# Reading a nanobody's interface with an AlpA family protein

The target is a bacterial AlpA family phage regulatory protein: MIQLLRTKHVTNKLSRSKTSLYRQIQDGLIPPPVKVNGCSYWLDSEIQEIIQTEISGASIEARQKMTTRIIKNRQPSLTQAHNPKN

The starting binder is this nanobody, numbered sequentially: EVQLVESGGGLVQPGGSLRLSCAASGFSITKGAMAWFRQAPGKEREGVSGIRSSDGKTYYADSVKGRFTISSDNAKNTVYLQMNSLRPEDTAVYYCARSSVQTDEVLAELFYYYWGKGTLVTVSS

Predicted structure:
């Protein structure tokens, strides 16, 4: 089941303030939200993965690599293949 | 609060030069990646040049290689795009963008969450 989370739900699940959440986004530790009509969303599965990685005691570098992978996974192969560049 | 402010756009003749600046605040440009994108009227936005903070590696679209140079001044938290030998097809709104993650795909728009408002560059005789 795919579930979209708004900022309040994410701050509650992560036990972090909005300020701390966005600081960690700036540091590459948490992926930025997807914007839909000006509203910020995360997938629940992404937040669960972040929680598991943090609980495991992962290094800053490992968390940053996870974040890069999460962002990359948001892009379906068909979207990537539709590139008008020559 | 993350902000990116572009400047240096304007009207220039073919063969001329412009230097764009992107003043960043609310984060350090020494983390993640910074890039310039451009969008010409009726076209999709495309990556122009980028710099990856971890190793300082620079990236260029084939259409601008040898003519454009990206650089940074970390003390001023500012990124520059030196544009030489400008052509009419370089006419576009140029956007500064920031990614909080390191990636080999520095010119992929997908990785950029923070954007400036853009600065217009017009190359016309």
């Amino acid at each position: 089941m795919i579930q979209l989370l708004r900022t309040k739900h994410v701050t509650n699940k992560l036990s972090r303030s909005k300020t701390s959440l966005y600081r960690q986004i700036q540091d590459g530790l948490i992926p930025p939200p997807v914007k839909v009509n000006g509203c910020s969303y995360w997938l629940d599965s992404e937040i669960q993965e972040i929680i598991q990685t943090e609980i495991s005691g992962a290094s800053i570098e490992a968390r940053q690599k996870m974040t890069t992978r999460i962002i990359k996974n948001r892009q379906p192969s068909l979207t990537q293949a539709h590139n008008p560049k020559n | 609060e993350v902000q990116l402010v572009e400047s240096g756009g304007g009207l220039v003749q073919p063969g001329g030069s412009l230097r764009l600046s992107c003043a960043a605040s609310g984060f350090s440009i020494t983390k993640g990646a910074m890039a310039w994108f451009r969008q010409a009227p009726g076209k999709e936005r495309e990556g122009v040049s980028g710099i990856r903070s971890s190793d300082g590696k620079t990236y260029y679209a084939d259409s601008v290689k040898g003519r454009f140079t990206i650089s940074s001044d970390n003390a001023k938290n500012t990124v520059y795009l030196q544009m030489n030998s400008l052509r009419p097809e370089d006419t576009a709104v140029y956007y500064c963008a920031r990614s909080s993650v390191q990636t080999d795909e520095v010119l992929a728009e997908l990785f950029y969450y923070y954007w400036g408002k853009g600065t217009l560059v017009t190359v016309s005789s």

All structures and binding outcomes here are computed predictions, and none comes from an experiment.

## CDR3 and the target's proline loop

The first candidate makes two binder edits, E105->H and Y113->V. E105 forms a salt bridge with target K72, and Y113 lies against target P32, P33 and K35. How does it bind compared with the running best, the starting design?

Prediction: Far more weakly, with no reliable docking. Histidine lacks glutamate's negative charge and valine lacks tyrosine's broad ring, so either loss could matter.

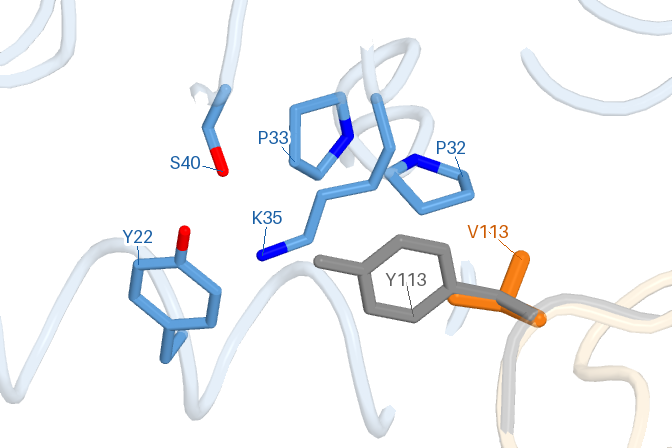
Y113->V overlaid on the earlier pose near target P32, P33 and K35, with the old side chain gray, the new orange and target residues blue. The close-ups each come from a single predicted structure, whose polar contacts are dashed; the description keeps to bonds found in a majority of the models.

Next come R98->Q and L110->I. R98 hydrogen-bonds to the target's Q26 backbone, and L110 rests on target I71 and Q75. Does binding go up, down or stay flat?

Prediction: About flat, so the starting design stays. Q98 makes no lasting contact, I110 shifts to target R74 and Q75, and binder K31 gains a salt bridge with target D27. The arginine's bond appears dispensable, or compensated.

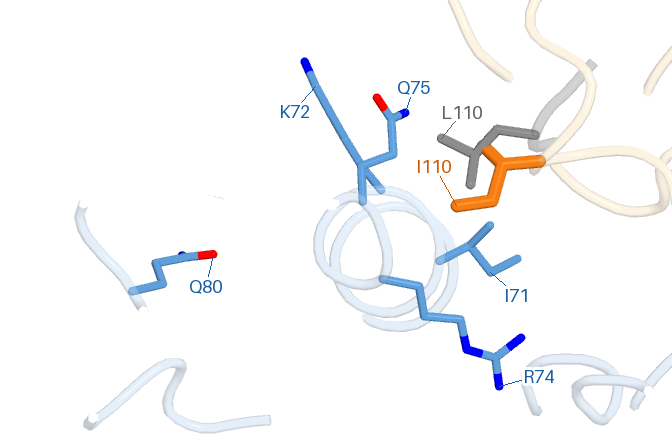
L110->I near target I71, R74 and Q75.

G26->D replaces a CDR1 glycine that grazes target Q26, while Y113->K removes the ring from the target's prolines. Does this improve, impair or maintain binding?

Prediction: It greatly impairs it, leaving no dependable pose. Lysine is probably a poor partner for prolines and could repel target K35.

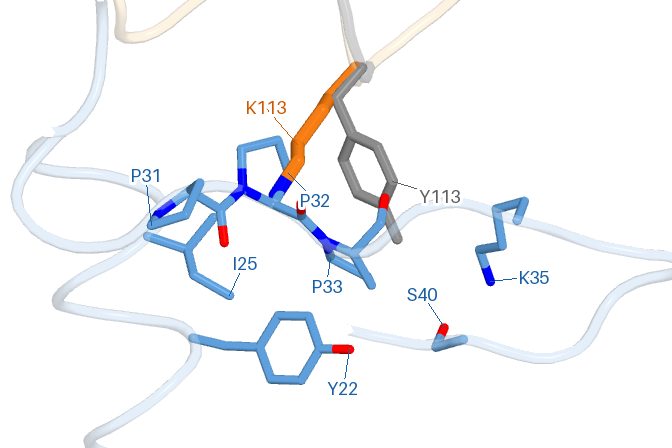
Y113->K overlaid on the earlier pose near target P32, P33 and K35.

Now G26->D, beside target Q26, accompanies Y113->I at the same prolines. Does this candidate outperform the running best?

Prediction: No, it falls far short and finds no settled placement. Hydrophobicity alone may not replace the ring, though the aspartate shared with the previous candidate could also be responsible.

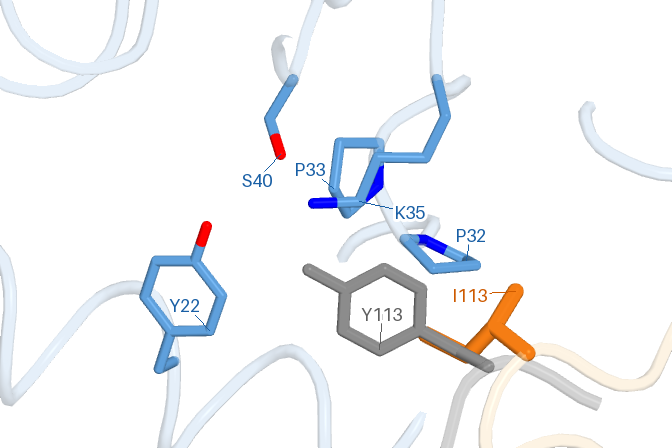
Y113->I near target P32, P33 and K35.

## Along the CDR3 face

L110->D changes the leucine on target I71 and Q75, and Y114->F changes a tyrosine brushing target I25 and Q26. Would this candidate bind less well?

Prediction: Yes, much less well, with its position uncertain. A charge beside target I71 is plausibly costly, since it must shed water, but the missing tyrosine hydroxyl may contribute.

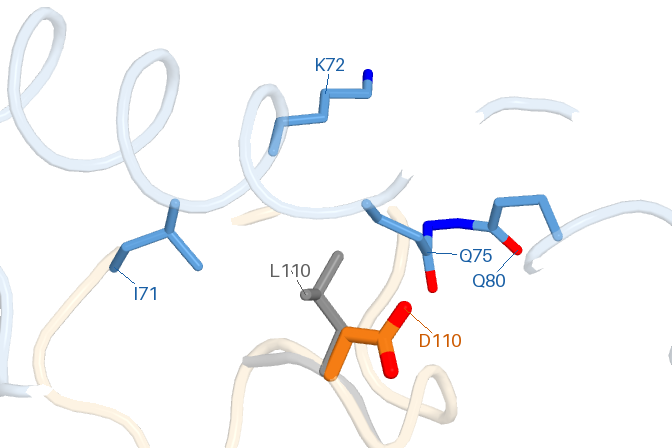
L110->D overlaid on the earlier pose near target I71 and Q75.

R98->L removes the side chain bonding to the target's Q26 backbone, and Y113->Q puts an amide where the ring meets the prolines. How does binding compare?

Prediction: It is far weaker, and no convincing complex forms. Because R98 was replaced earlier at little apparent cost, suspicion falls mainly on Y113->Q.

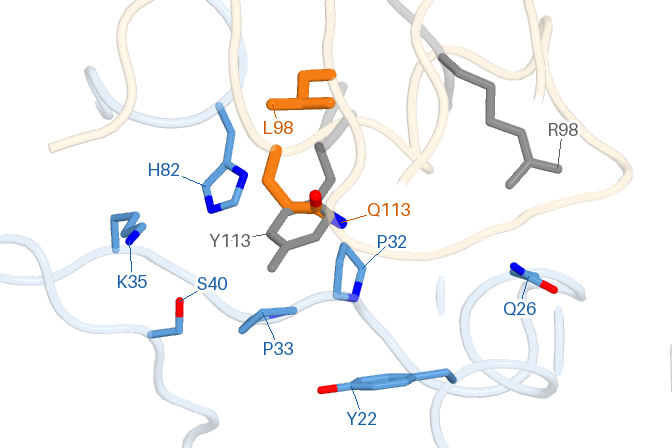
Y113->Q and R98->L near target Q26, P32 and P33.

Consider Q102->S with F111->D. The Q102 backbone hydrogen-bonds to target T68, and F111 covers target I71 and K72. Is binding up, down or flat?

Prediction: Sharply down, without a trustworthy pose. Serine can still offer a backbone bond, so the likelier problem is trading a nonpolar ring for a charge against target I71.

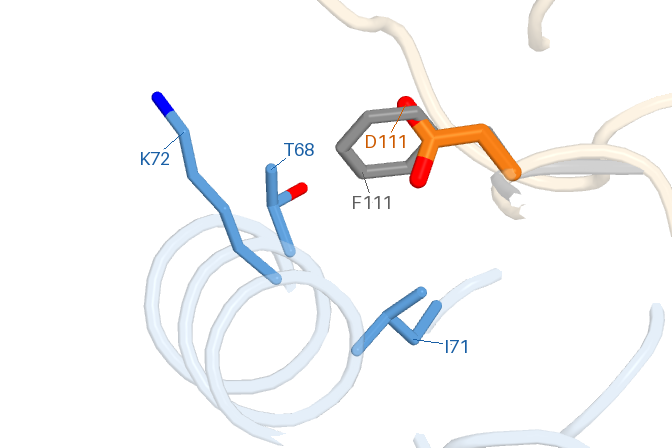
F111->D overlaid on the earlier pose near target T68, I71 and K72.

R98->T and Y113->N put short polar side chains at the contacts with target Q26 and the prolines, respectively. Is binding improved, impaired or maintained?

Prediction: Heavily impaired, with docking unresolved. Asparagine probably covers too little of the prolines, although the threonine's effect cannot be separated out.

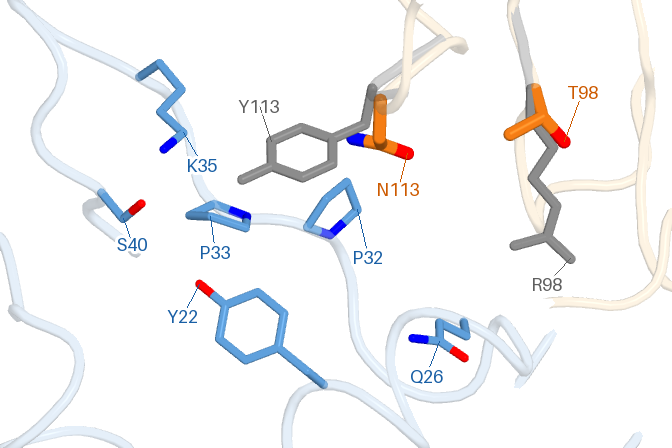
Y113->N and R98->T overlaid on the earlier pose near target Q26, P32 and P33.

L107->I alters a residue with no steady hold on the target, and Y113->L again alters the proline contact. Does this pair beat the running best?

Prediction: No, it does far worse and adopts no clear pose. The first edit is conservative, which suggests that leucine cannot imitate the flat face an aromatic ring offers proline.

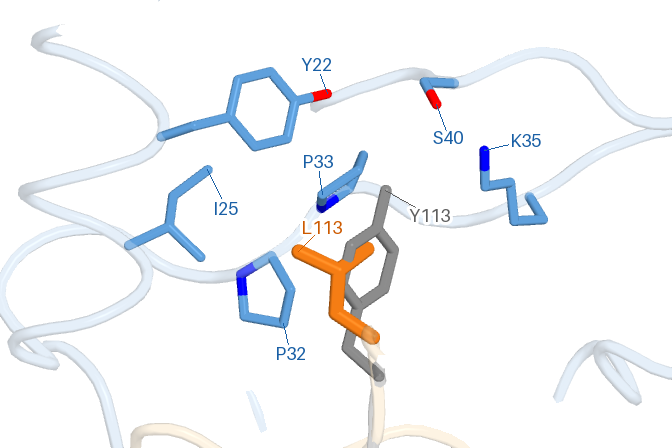
Y113->L near target Y22, P32 and P33.

## Around target Q26

K31->T in CDR1 and S99->A in CDR3 change two residues that make no consistent target contact in the running best. Would this candidate bind less well?

Prediction: No, far better, and both edits carry forward in the new running best. Neither new residue holds the target, but binder S100 exchanges packing against target Q26 for a hydrogen bond to its backbone. The loops may settle more favorably, though the contacts cannot say which edit helps.

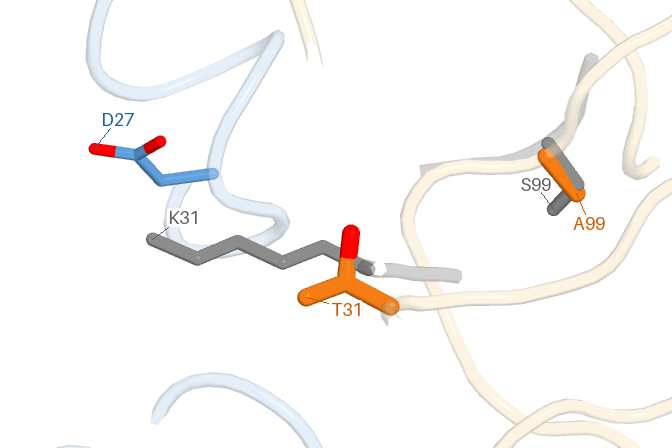
K31->T and S99->A with target D27.

In this new background, the binder's G26 backbone hydrogen-bonds to target Q26, and Y114 skims target Y22, I25 and Q26. How do G26->L and Y114->R affect binding?

Prediction: It becomes far weaker, and the pose is no longer reliable. Leucine retains the backbone groups, so replacing the ring with a flexible charge may be the greater disturbance.

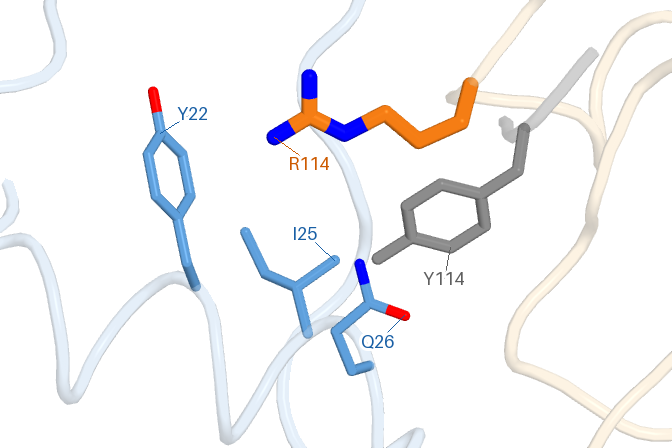
Y114->R near target Y22, I25 and Q26.

Y114->R, at that same light contact, now joins S100->N. S100 hydrogen-bonds to the backbone of target I25 and Q26. Up, down or flat?

Prediction: Steeply down, with no firm docking. Asparagine may be too large for the serine's place, but the shared arginine edit could explain both this result and the last.

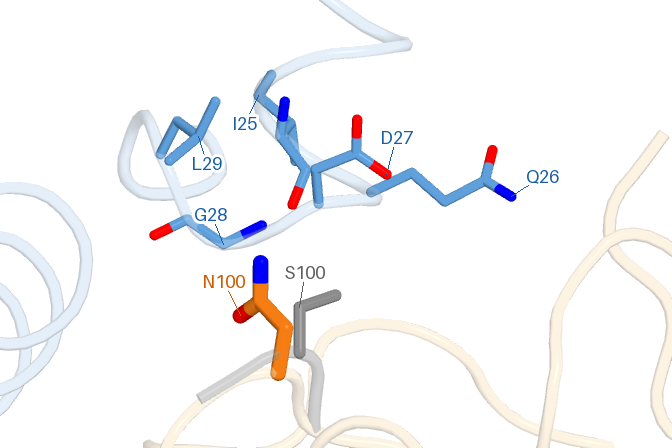
S100->N overlaid on the earlier pose near target I25, Q26 and G28.

## The middle and end of CDR3

V101->L enlarges a residue nestled against target G28, T67, T68 and I71, while Y113->R replaces the ring on target P32 and P33. Does binding improve, suffer or hold?

Prediction: It suffers greatly, and the binder finds no definite position. Leucine may crowd the valine's niche, and arginine may fit the prolines poorly.

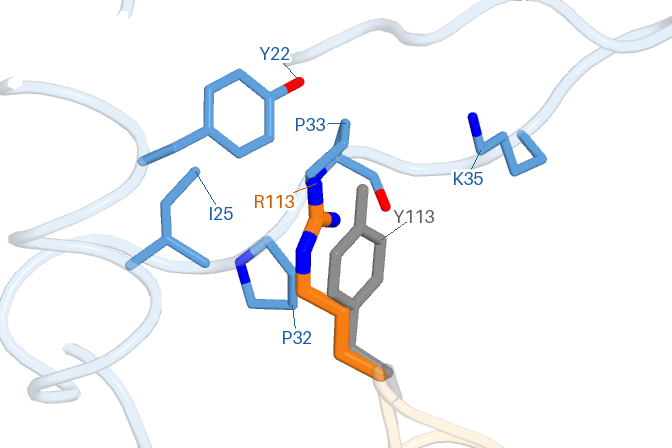
Y113->R overlaid on the earlier pose near target Y22, P32 and P33.

The next candidate combines S100->N, at the bonds to the target's I25 and Q26 backbone, with Y113->R at the prolines. Does it outperform the running best?

Prediction: No, it trails far behind, without a credible pose. Both edits have appeared in other much weaker candidates, and neither is isolated here.

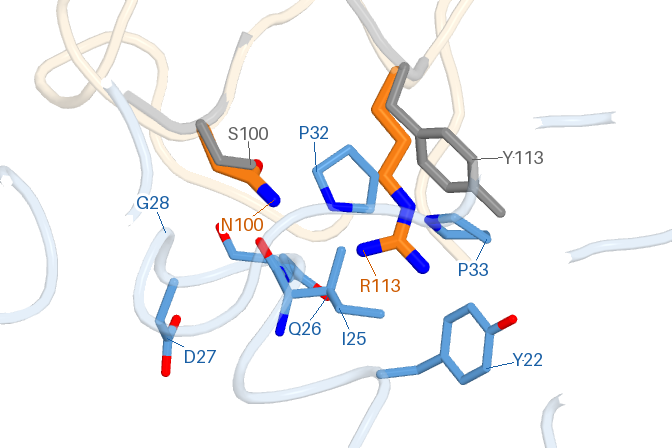
Y113->R and S100->N overlaid on the earlier pose near target I25, Q26, P32 and P33.

R98->S shortens a residue that now only grazes target Q26, and Y113->W offers the prolines a larger ring system. Would binding be weaker?

Prediction: Yes, much weaker, with placement uncertain. Aromatic character may not suffice if the shape differs, though R98 could also support the loop from within.

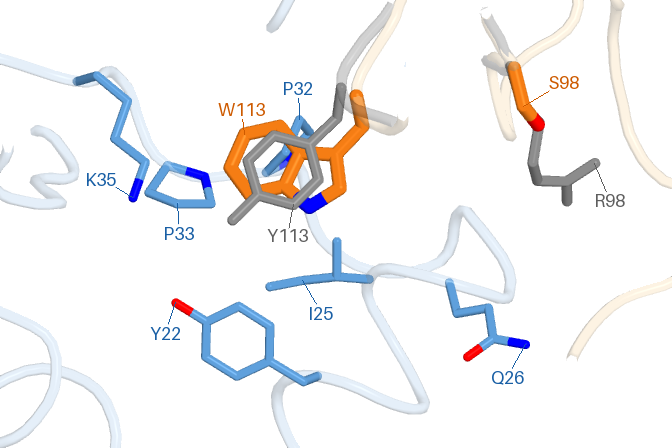
Y113->W and R98->S near target Q26, P32 and P33.

F111->L replaces the ring on target T68, I71 and K72, while Y113->F removes only the hydroxyl from the ring on the prolines. How does this candidate compare?

Prediction: It binds far more weakly and lacks a settled pose. Both edits look mild, suggesting that the ring at 111, the hydroxyl at 113, or both are important.

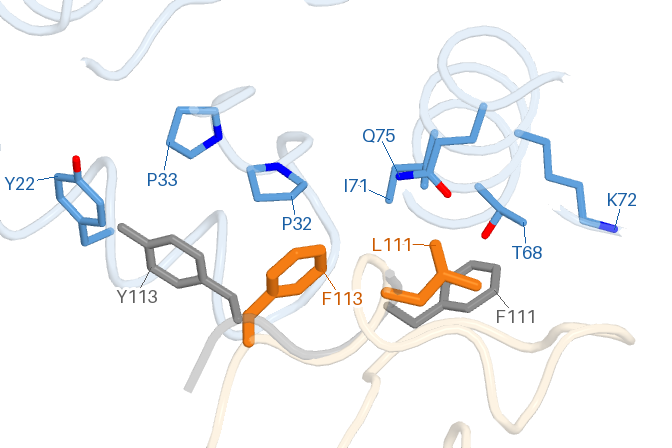
Y113->F and F111->L near target P32, P33, I71 and K72.

## The stretch from target Q64 to Q75

G26->Y adds a ring where the binder's backbone bonds to target Q26, and L110->A trims a side chain touching target I71, K72 and Q75. Is binding up, down or flat?

Prediction: Up, and both edits enter the running best. Y26 keeps the backbone bond, while A110 touches only target Q75. Binder E105 now packs against target K72, and Y114 both leans on target Q26 and bonds to its backbone. The interface may seat more closely, but neither edit can take sole credit.

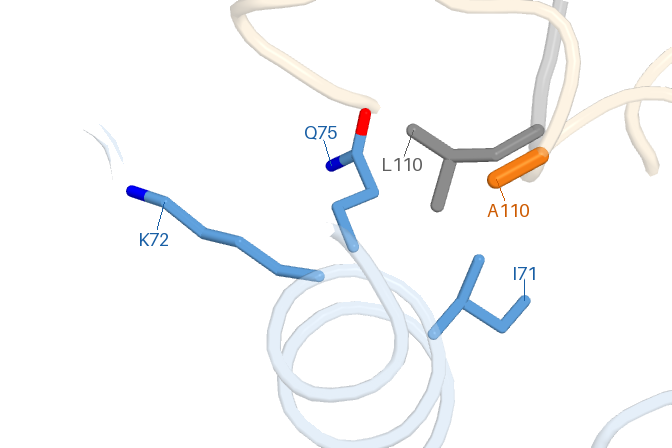
L110->A near target I71, K72 and Q75.

A110->I enlarges the alanine at target Q75, and Y114->T removes the ring now engaged with target Q26. Does this improve, impair or maintain binding?

Prediction: It severely impairs it, and no dependable complex emerges. Isoleucine at 110 was tolerated in an earlier background, so losing Y114 is the likelier cause.

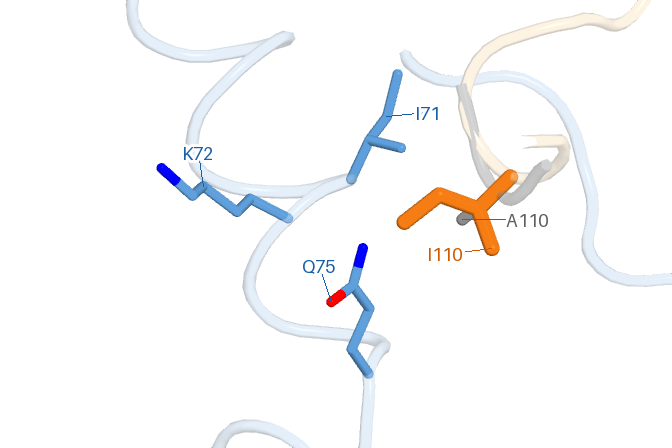
A110->I near target I71, K72 and Q75.

V101->N makes the contact with target G28, T67 and T68 polar, and A108->M lengthens a residue just reaching target Q75. Does this candidate outperform the running best?

Prediction: No, it does far worse, although it still docks. N101 hydrogen-bonds to the backbone of target G28 and Q64 but loses target T68. M108 settles against target Q75, and binder E105 loses its bond to that residue. The new bonds may not repay those losses and the cost of burying an amide.

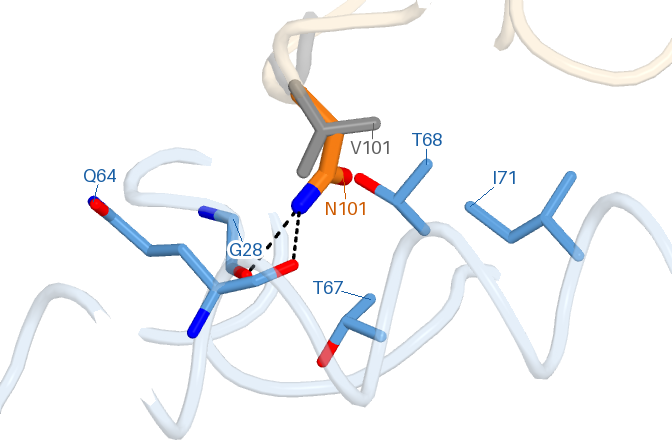
V101->N near target G28, Q64, T67 and T68.

## What this target wants

The best design carries G26->Y, K31->T, S99->A and L110->A, and is predicted to bind far better than the start: EVQLVESGGGLVQPGGSLRLSCAASYFSITTGAMAWFRQAPGKEREGVSGIRSSDGKTYYADSVKGRFTISSDNAKNTVYLQMNSLRPEDTAVYYCARASVQTDEVLAEAFYYYWGKGTLVTVSS

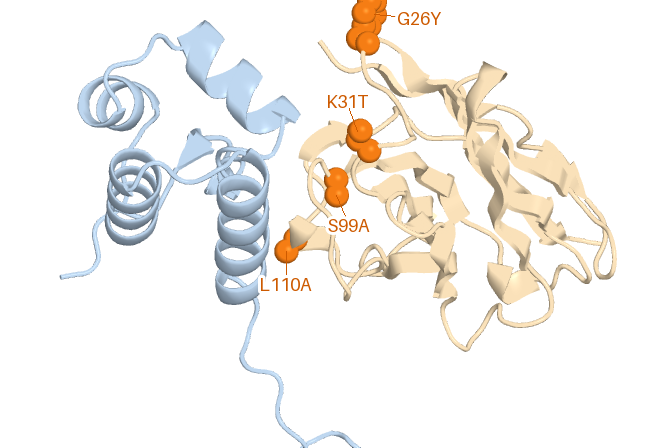
The final complex, with the target pale blue, the binder pale orange and the changed side chains as orange spheres.

The predictions favor an interface carried by the binder's CDR3. It keeps aromatic rings at Y113 against target Y22, P32 and P33, at F111 against target T68, I71 and K72, and at Y114 against target Q26. Small S100 bonds to the target's I25 and Q26 backbone, while compact, nonpolar V101 meets target G28, T67 and T68. Acidic E105 pairs with target K72 and bonds to target Q75. The backbones of binder Q102 and Y26 reach target T68 and Q26, respectively, and framework V2 also touches target Q26.

The modelled gains come from the periphery: threonine at 31 with alanine at 99, and tyrosine at 26 with alanine at 110. The predictions argue against replacing the three CDR3 rings, placing aspartate beside target I71, or enlarging S100 or V101. Because every candidate pairs two edits, these preferences remain inferences, best supported at Y113.